# Fitting a helical minibinder to a DUF3168 protein

How can a pair of helices grip a surface made largely of strands and loops? The site on this target, a DUF3168 domain-containing protein, mixes nonpolar side chains with polar backbone groups. Covering the former is generally favorable, while covering the latter costs them their hydrogen bonds to water.

All structures and outcomes here are computed predictions, not laboratory measurements.

Target sequence: MVLAVERLLEELKARFDVPVFTKVPRYEAPGLFIRVDAGEPRASTVVSEDTLMAVQVYGGDLDETITLIGRLRQYLMDECYRVNPHIVWWREEAGPHEFPDPDTDTHTRYQLTGVLTTTLDLPA

Starting minibinder, 65 residues: MTEEEKELIEELFEGIMALAELQSKVVESAPPENKAKAKRKALRIFSAVMKLKQAFVAWLEEKNQ

Computed backbone of the complex, before any changes:
Amino acid sequence: MVLAVERLLEELKARFDVPVFTKVPRYEAPGLFIRVDAGEPRASTVVSEDTLMAVQVYGGDLDETITLIGRLRQYLMDECYRVNPHIVWWREEAGPHEFPDPDTDTHTRYQLTGVLTTTLDLPA
Amino acid sequence: MTEEEKELIEELFEGIMALAELQSKVVESAPPENKAKAKRKALRIFSAVMKLKQAFVAWLEEKNQ
Repeated sequence: MVLAVERLLEELKARFDVPVFTKVPRYEAPGLFIRVDAGEPRASTVVSEDTLMAVQVYGGDLDETITLIGRLRQYLMDECYRVNPHIVWWREEAGPHEFPDPDTDTHTRYQLTGVLTTTLDLPA
Repeated sequence: MTEEEKELIEELFEGIMALAELQSKVVESAPPENKAKAKRKALRIFSAVMKLKQAFVAWLEEKNQ
């Protein structure tokens, strides 16, 4: 079984040239990176499941942070479900906005949210 | 990619979502002893459709380069 968050991580790592994590690095965080915070998957049909995703960009430079989350938004809205046979759809819930992380003063954080619909695995 | 091709892709994605919903109804209506088999068939069909979708989109993008 491959989780929806793993599908999205694979896509983001392949598409973008910055580090992509599910948890904020405790030590030596990169100056610009993507974090994916996935909710609990819910079955939407007998062949697919929906997962709420909070996708975040952390950056030390505001302009780079805003540019990257804009590219990320465009990729999710226009590309990811077109190029990946395991990603059925992306439905945006909230567009990019500043969402400060109280645990850091070295990075600005921008977040977008949406629902990623992915295929269920074929049973053995 | 032309506007007609973009509309076709949108119709395809809507059709894929409708297929998933229809397959749920088919499995739900199946006799209990057949639900597992019906689900396996639905997954096999949907997986094939999703692979064809990815191939079709790749073909359209290559054509327009």

Each step alters the working design, meaning the best so far. Residues belong to the binder unless marked as the target's.

## Around the target's Val46 and Val47 loop

Step 1. If the binder carried p.Ala20Thr/p.Phe46Val, would its predicted binding get stronger?

Result: No, it is predicted to weaken greatly. Ala20 in helix 1 rests against target Thr45, while Phe46 in helix 2 covers target Val47, Val88 and Thr119. The variant cannot be placed reliably. Crowding at 20 or lost packing at 46 could be responsible.

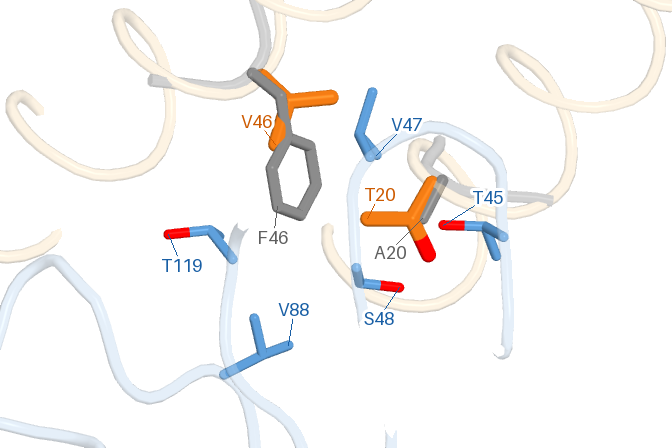
Substitutions p.Ala20Thr/p.Phe46Val, with old side chains gray, new ones orange, and target residues including Thr45, Val47 and Val88 blue. Here and below, any dashes link polar atoms that lie close in one sampled model; only those that persist from model to model count as bonds in the text.

Step 2. Relative to the working design, would p.Gln23Arg/p.Phe46Tyr be expected to raise or lower binding?

Result: Lower it sharply, most likely. Gln23 only grazes target Val46 and Val47, whereas Phe46 lies on a largely nonpolar patch. No dependable arrangement emerges, perhaps because the added charge or hydroxyl is costly to bury.

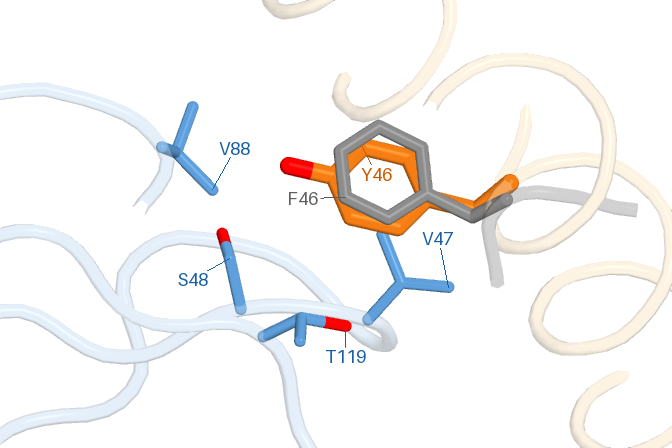
Substitution p.Phe46Tyr beside target Val47, Val88 and Thr119.

Step 3. What is the likely effect of p.Ala20Ile/p.Ser24Ile?

Result: A large predicted loss in binding. Ser24 touches target Val46 and hydrogen-bonds to its backbone. Isoleucine's side chain cannot make that bond, and both substitutions add bulk, which may explain why the complex becomes uncertain.

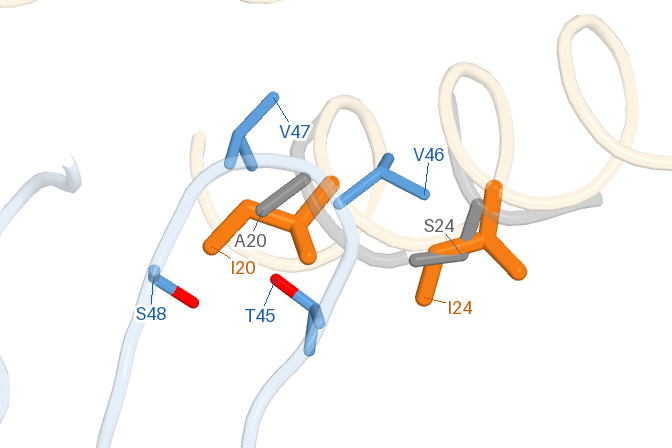
Substitutions p.Ala20Ile/p.Ser24Ile beside target Thr45, Val46 and Val47.

Step 4. In what direction, if any, would p.Ser24Met/p.Ala42Phe move binding?

Result: Steeply downward, by prediction, with no trustworthy placement. Methionine removes the serine hydroxyl, and phenylalanine adds a ring where Ala42 skims target Val46 and Val47. Either might obstruct this loop.

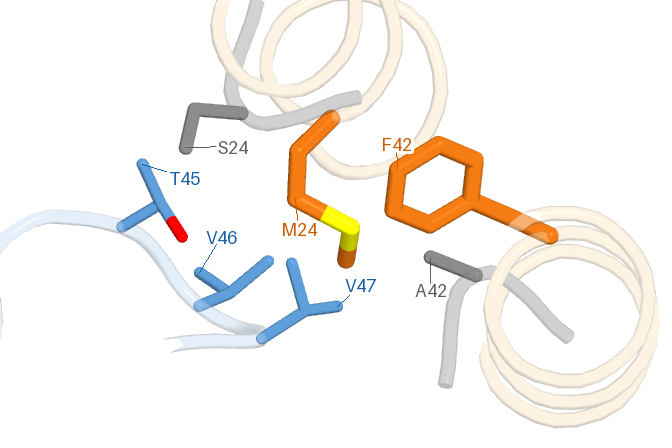
Substitutions p.Ser24Met/p.Ala42Phe near target Thr45, Val46 and Val47.

## The middle of helix 2

Step 5. Following p.Met50Leu, how does the binder compare with the working design?

Result: It is predicted to bind worse. Met50 reaches target Pro85, Val88 and Thr119, but leucine keeps only Thr119, and Lys53 loses its hydrogen bond to the backbone of target Asn84. The shorter, branched side chain apparently lacks the necessary reach.

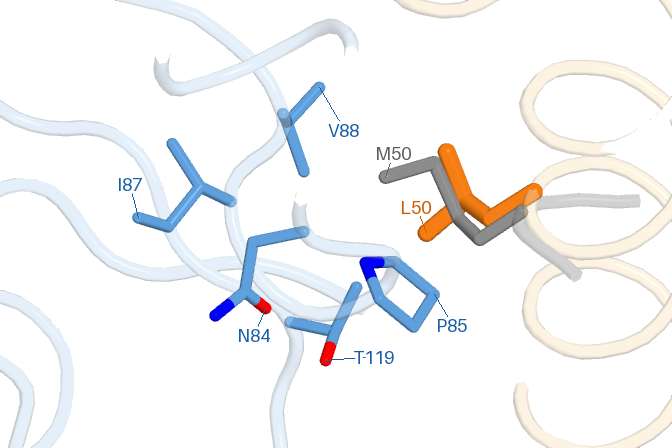
Substitution p.Met50Leu beside target Pro85, Val88 and Thr119.

Step 6. If the binder carried p.Leu43Pro/p.Phe46Val, would binding get stronger?

Result: No, modelled binding weakens severely, leaving no clear docking position. Leu43 normally nestles against target Val47, Leu120, Leu122 and Pro123. Proline may distort the helix, and valine offers less packing surface than Phe46.

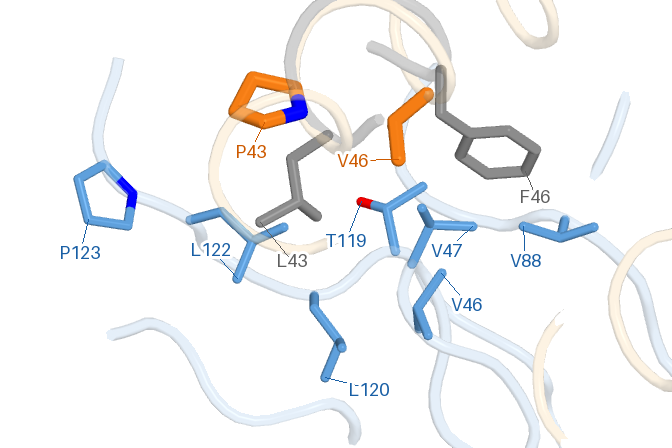
Substitutions p.Leu43Pro/p.Phe46Val beside target Val47, Val88, Leu120 and Leu122.

## Helix 1 along the target's strands

Step 7. Would p.Phe13Ala be expected to raise or lower binding?

Result: Raise it, most likely. Phe13 contacts target Tyr81, Arg82 and Trp89, and alanine retains both aromatic partners. Ile9 now meets target Arg82, Glu10 meets target Trp89, and Met17 meets target Val88, although Lys53 loses hydrogen bonds to the target backbone at Asn84 and Ile87. Removing the ring seems to let helix 1 settle in. Ala13 joins the working design.

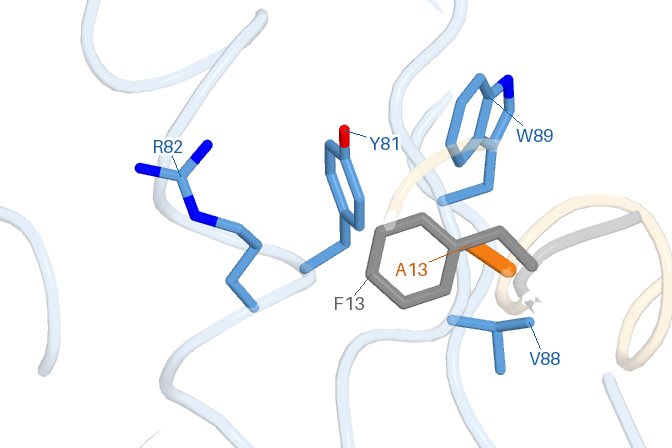
Substitution p.Phe13Ala beside target Tyr81, Arg82 and Trp89.

Step 8. What is the likely effect of p.Ala13Asn/p.Leu22Ala?

Result: A predicted loss in binding. Asparagine keeps alanine's partners and hydrogen-bonds to the backbone of target Val88, while Met1 touches target Arg82 and Glu61 forms a salt bridge with it. However, Met17, Lys39 and Met50 each lose some packing. Position 22 makes no lasting target contact in either form, but could contribute indirectly.

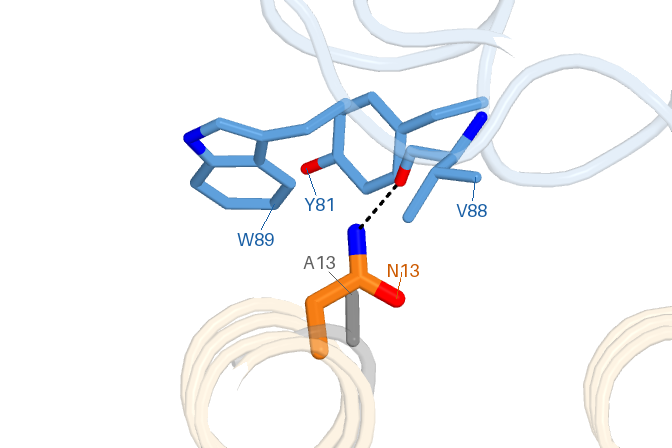
Substitution p.Ala13Asn beside target Tyr81, Val88 and Trp89.

Step 9. In what direction, if any, would p.Met17Leu move binding?

Result: Predicted binding stays roughly put. Leucine preserves methionine's packing against target Val88 and Trp89 but misses target Thr117, suggesting that this contact matters little. Met17 stays.

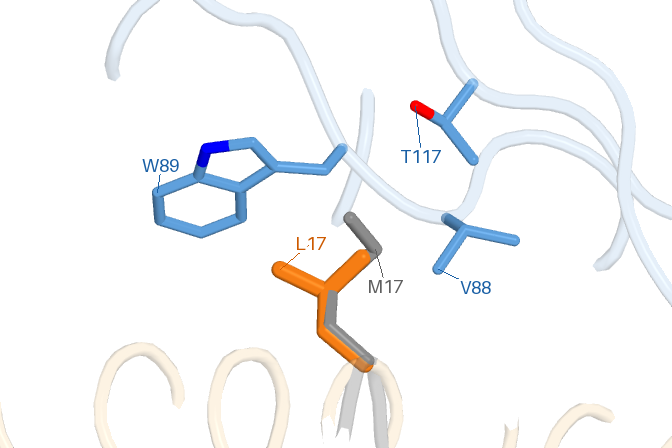
Substitution p.Met17Leu beside target Val88, Trp89 and Thr117.

Step 10. Following p.Lys6Glu/p.Ala20His, how does the binder compare with the working design?

Result: It is predicted to bind far worse and finds no convincing fit. Lys6 only brushes target Arg82, while Ala20 sits against target Thr45. Crowding by histidine would fit the other enlargements at 20, though the charge reversal cannot be excluded.

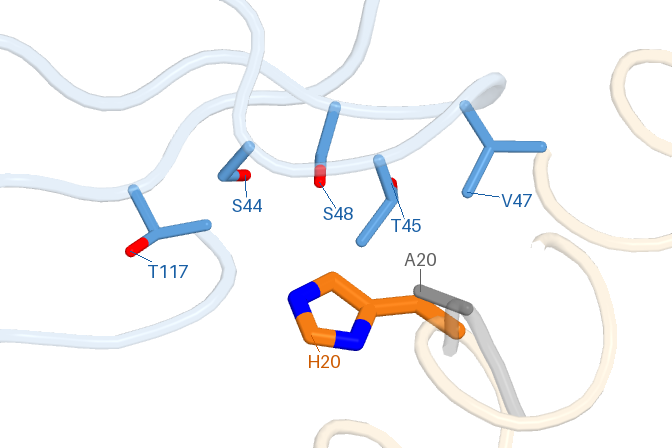
Substitution p.Ala20His near target Ser44, Thr45 and Ser48.

## The target's loops at Val46 and Leu122

Step 11. If the binder carried p.Arg40Asp, would binding get stronger?

Result: No, it is expected to stay about the same. Both side chains touch target Pro123, and Ser47 replaces Leu43 against target Leu122. Charge appears unimportant here, and Arg40 is kept.

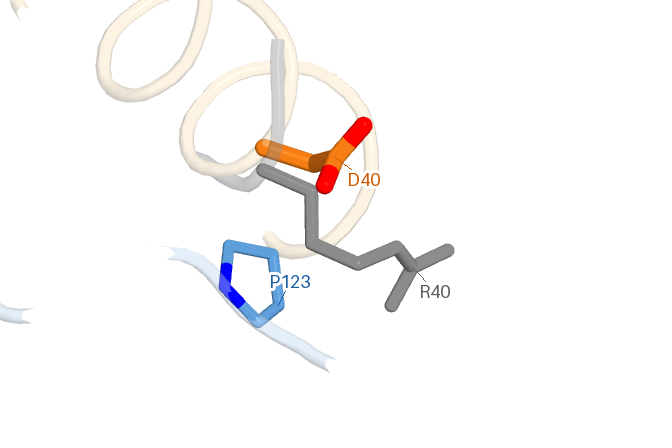
Substitution p.Arg40Asp beside target Pro123.

Step 12. Would p.Ile16Val/p.Gln23Tyr be expected to raise or lower binding?

Result: Neither, most likely. Position 16 scarcely reaches target Val88 either way. Tyrosine turns glutamine's glancing contact with target Val47 into packing, but Gln54 loses a hydrogen bond to the backbone of target Val83. These effects may cancel, and neither substitution is kept.

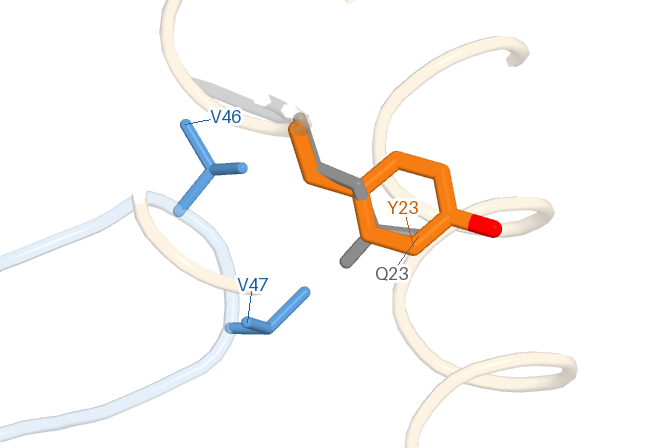
Substitution p.Gln23Tyr beside target Val46 and Val47.

Step 13. What is the likely effect of p.Ser24Val?

Result: A loss in computed binding. Valine still touches target Thr45 but gives up serine's packing and backbone hydrogen bond at target Val46. Leu43 also leaves target Pro123. This lone substitution suggests that a small hydrogen-bonding side chain suits position 24.

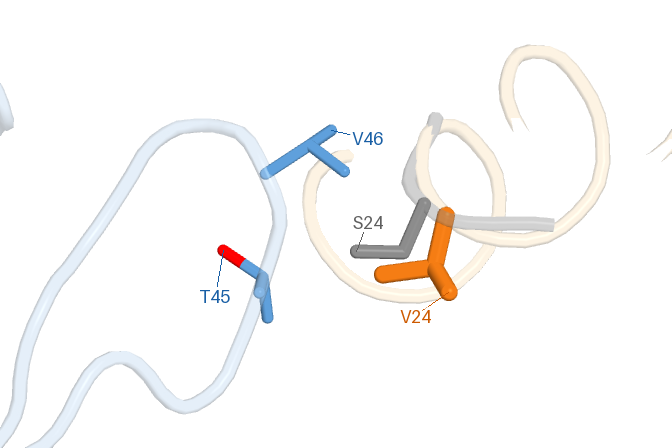
Substitution p.Ser24Val beside target Thr45 and Val46.

Step 14. In what direction, if any, would p.Leu43Val/p.Phe46Tyr move binding?

Result: Downward, in the prediction. Of leucine's partners, Val43 keeps only target Leu122. Tyr46 hydrogen-bonds to target Thr119 and trades target Val88 for Leu122, while Ser24, Arg40 and Met50 each lose packing. The new bond apparently cannot repay these losses.

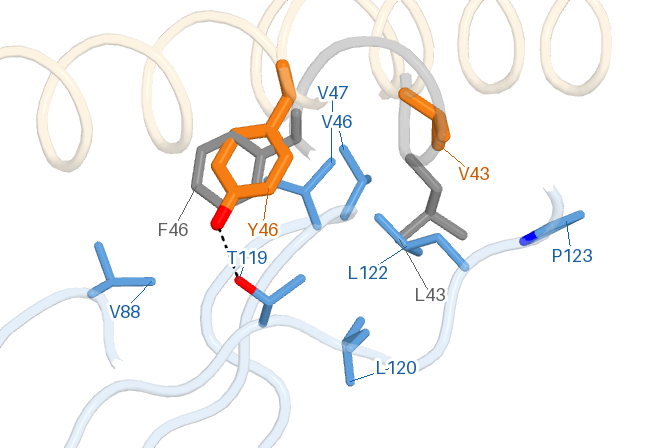
Substitutions p.Leu43Val/p.Phe46Tyr beside target Val47, Thr119 and Leu122.

## The target's stretch from Tyr81 to Trp89

Step 15. Following p.Ser47Leu/p.Met50Gln, how does the binder compare with the working design?

Result: It is predicted to bind better. Ser47 has no consistent partner, whereas leucine lies against target Thr119 and Leu122. Gln50 keeps methionine's contacts with target Pro85 and Val88, leaves target Thr119, and hydrogen-bonds to the target backbone at Pro85 and Ile87. Arg40 and Leu43 release target Pro123. The new packing, the amide's bonds, or both could supply the gain. Both substitutions are carried forward.

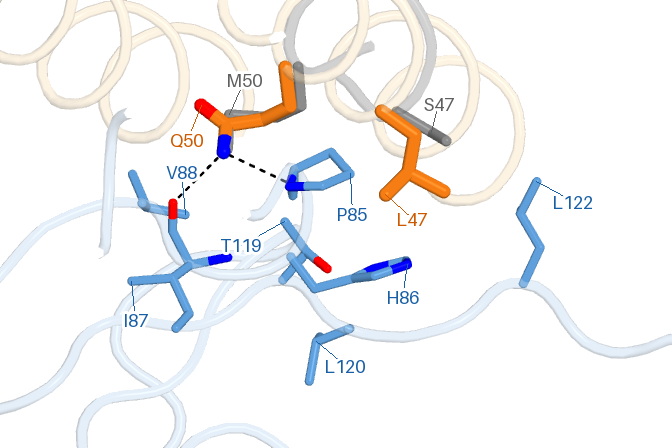
Substitutions p.Ser47Leu/p.Met50Gln beside target Pro85, Ile87, Thr119 and Leu122.

Step 16. If the binder carried p.Lys53Leu, would binding get stronger?

Result: No, it is predicted to weaken instead. Lysine hydrogen-bonds to the backbone of target Tyr81, while leucine makes no stable contact. Gln54 gains packing against target Arg82, seemingly too little to compensate.

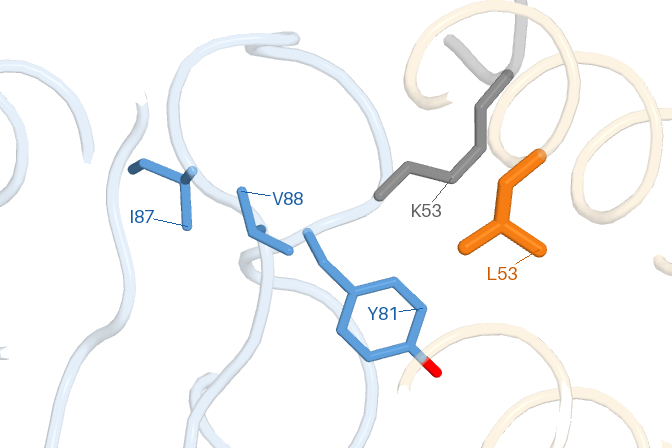
Substitution p.Lys53Leu near target Tyr81, Ile87 and Val88.

Step 17. Relative to the working design, would p.Ala13Phe be expected to raise or lower binding?

Result: Lower it greatly, most likely. The ring regains target Arg82, Arg40 regains target Pro123, and Lys53 bonds again to the backbone of target Ile87. Yet Glu10 loses target Trp89, and Met17 loses target Val88 and Trp89. As in step 7, bulk at 13 appears to hold its neighbors off the surface.

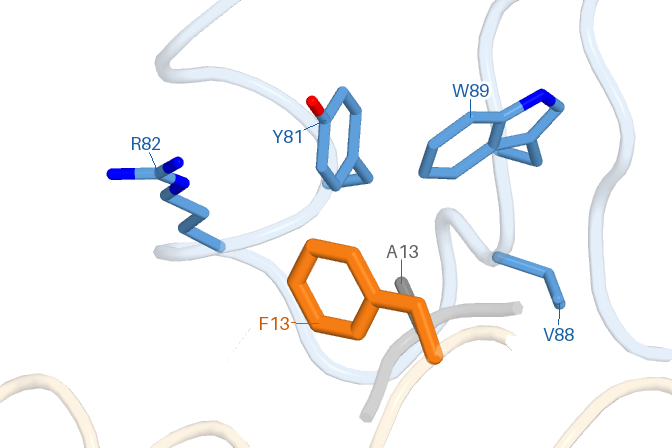
Substitution p.Ala13Phe beside target Tyr81, Arg82 and Trp89.

## The whole interface

The best design carries p.Phe13Ala/p.Ser47Leu/p.Met50Gln. Its interface is modelled with confidence, and it is predicted to bind far better than the starting design.

Final sequence: MTEEEKELIEELAEGIMALAELQSKVVESAPPENKAKAKRKALRIFLAVQKLKQAFVAWLEEKNQ

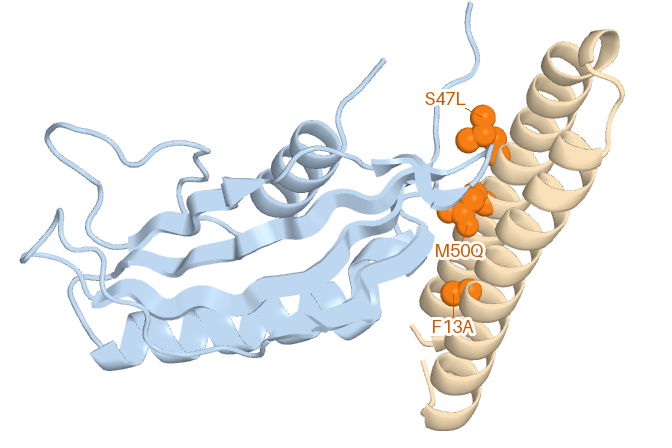
The final complex, with the target pale blue, the binder pale orange, and side chains that differ from the start as orange spheres.

What does this target want from a binder? On helix 1, the predictions favor alanine at 13 against target Tyr81 and Trp89, methionine or leucine at 17, and serine at 24 bonding to the backbone of target Val46. Position 20 probably needs to stay small, although it never changes alone.

On helix 2, they favor nonpolar Leu43, Phe46 and Leu47 over target Val47, Val88, Thr119 and Leu122, followed by the long hydrogen-bond donors Gln50 and Lys53 reaching the target backbone. Support for Leu43, Phe46, Leu47 and Gln50 comes from paired substitutions, so their separate contributions remain uncertain.

The predictions argue against added bulk at 13, 20 or 24, shorter side chains at 43 or 46, tyrosine at 46, and leucine at 50 or 53.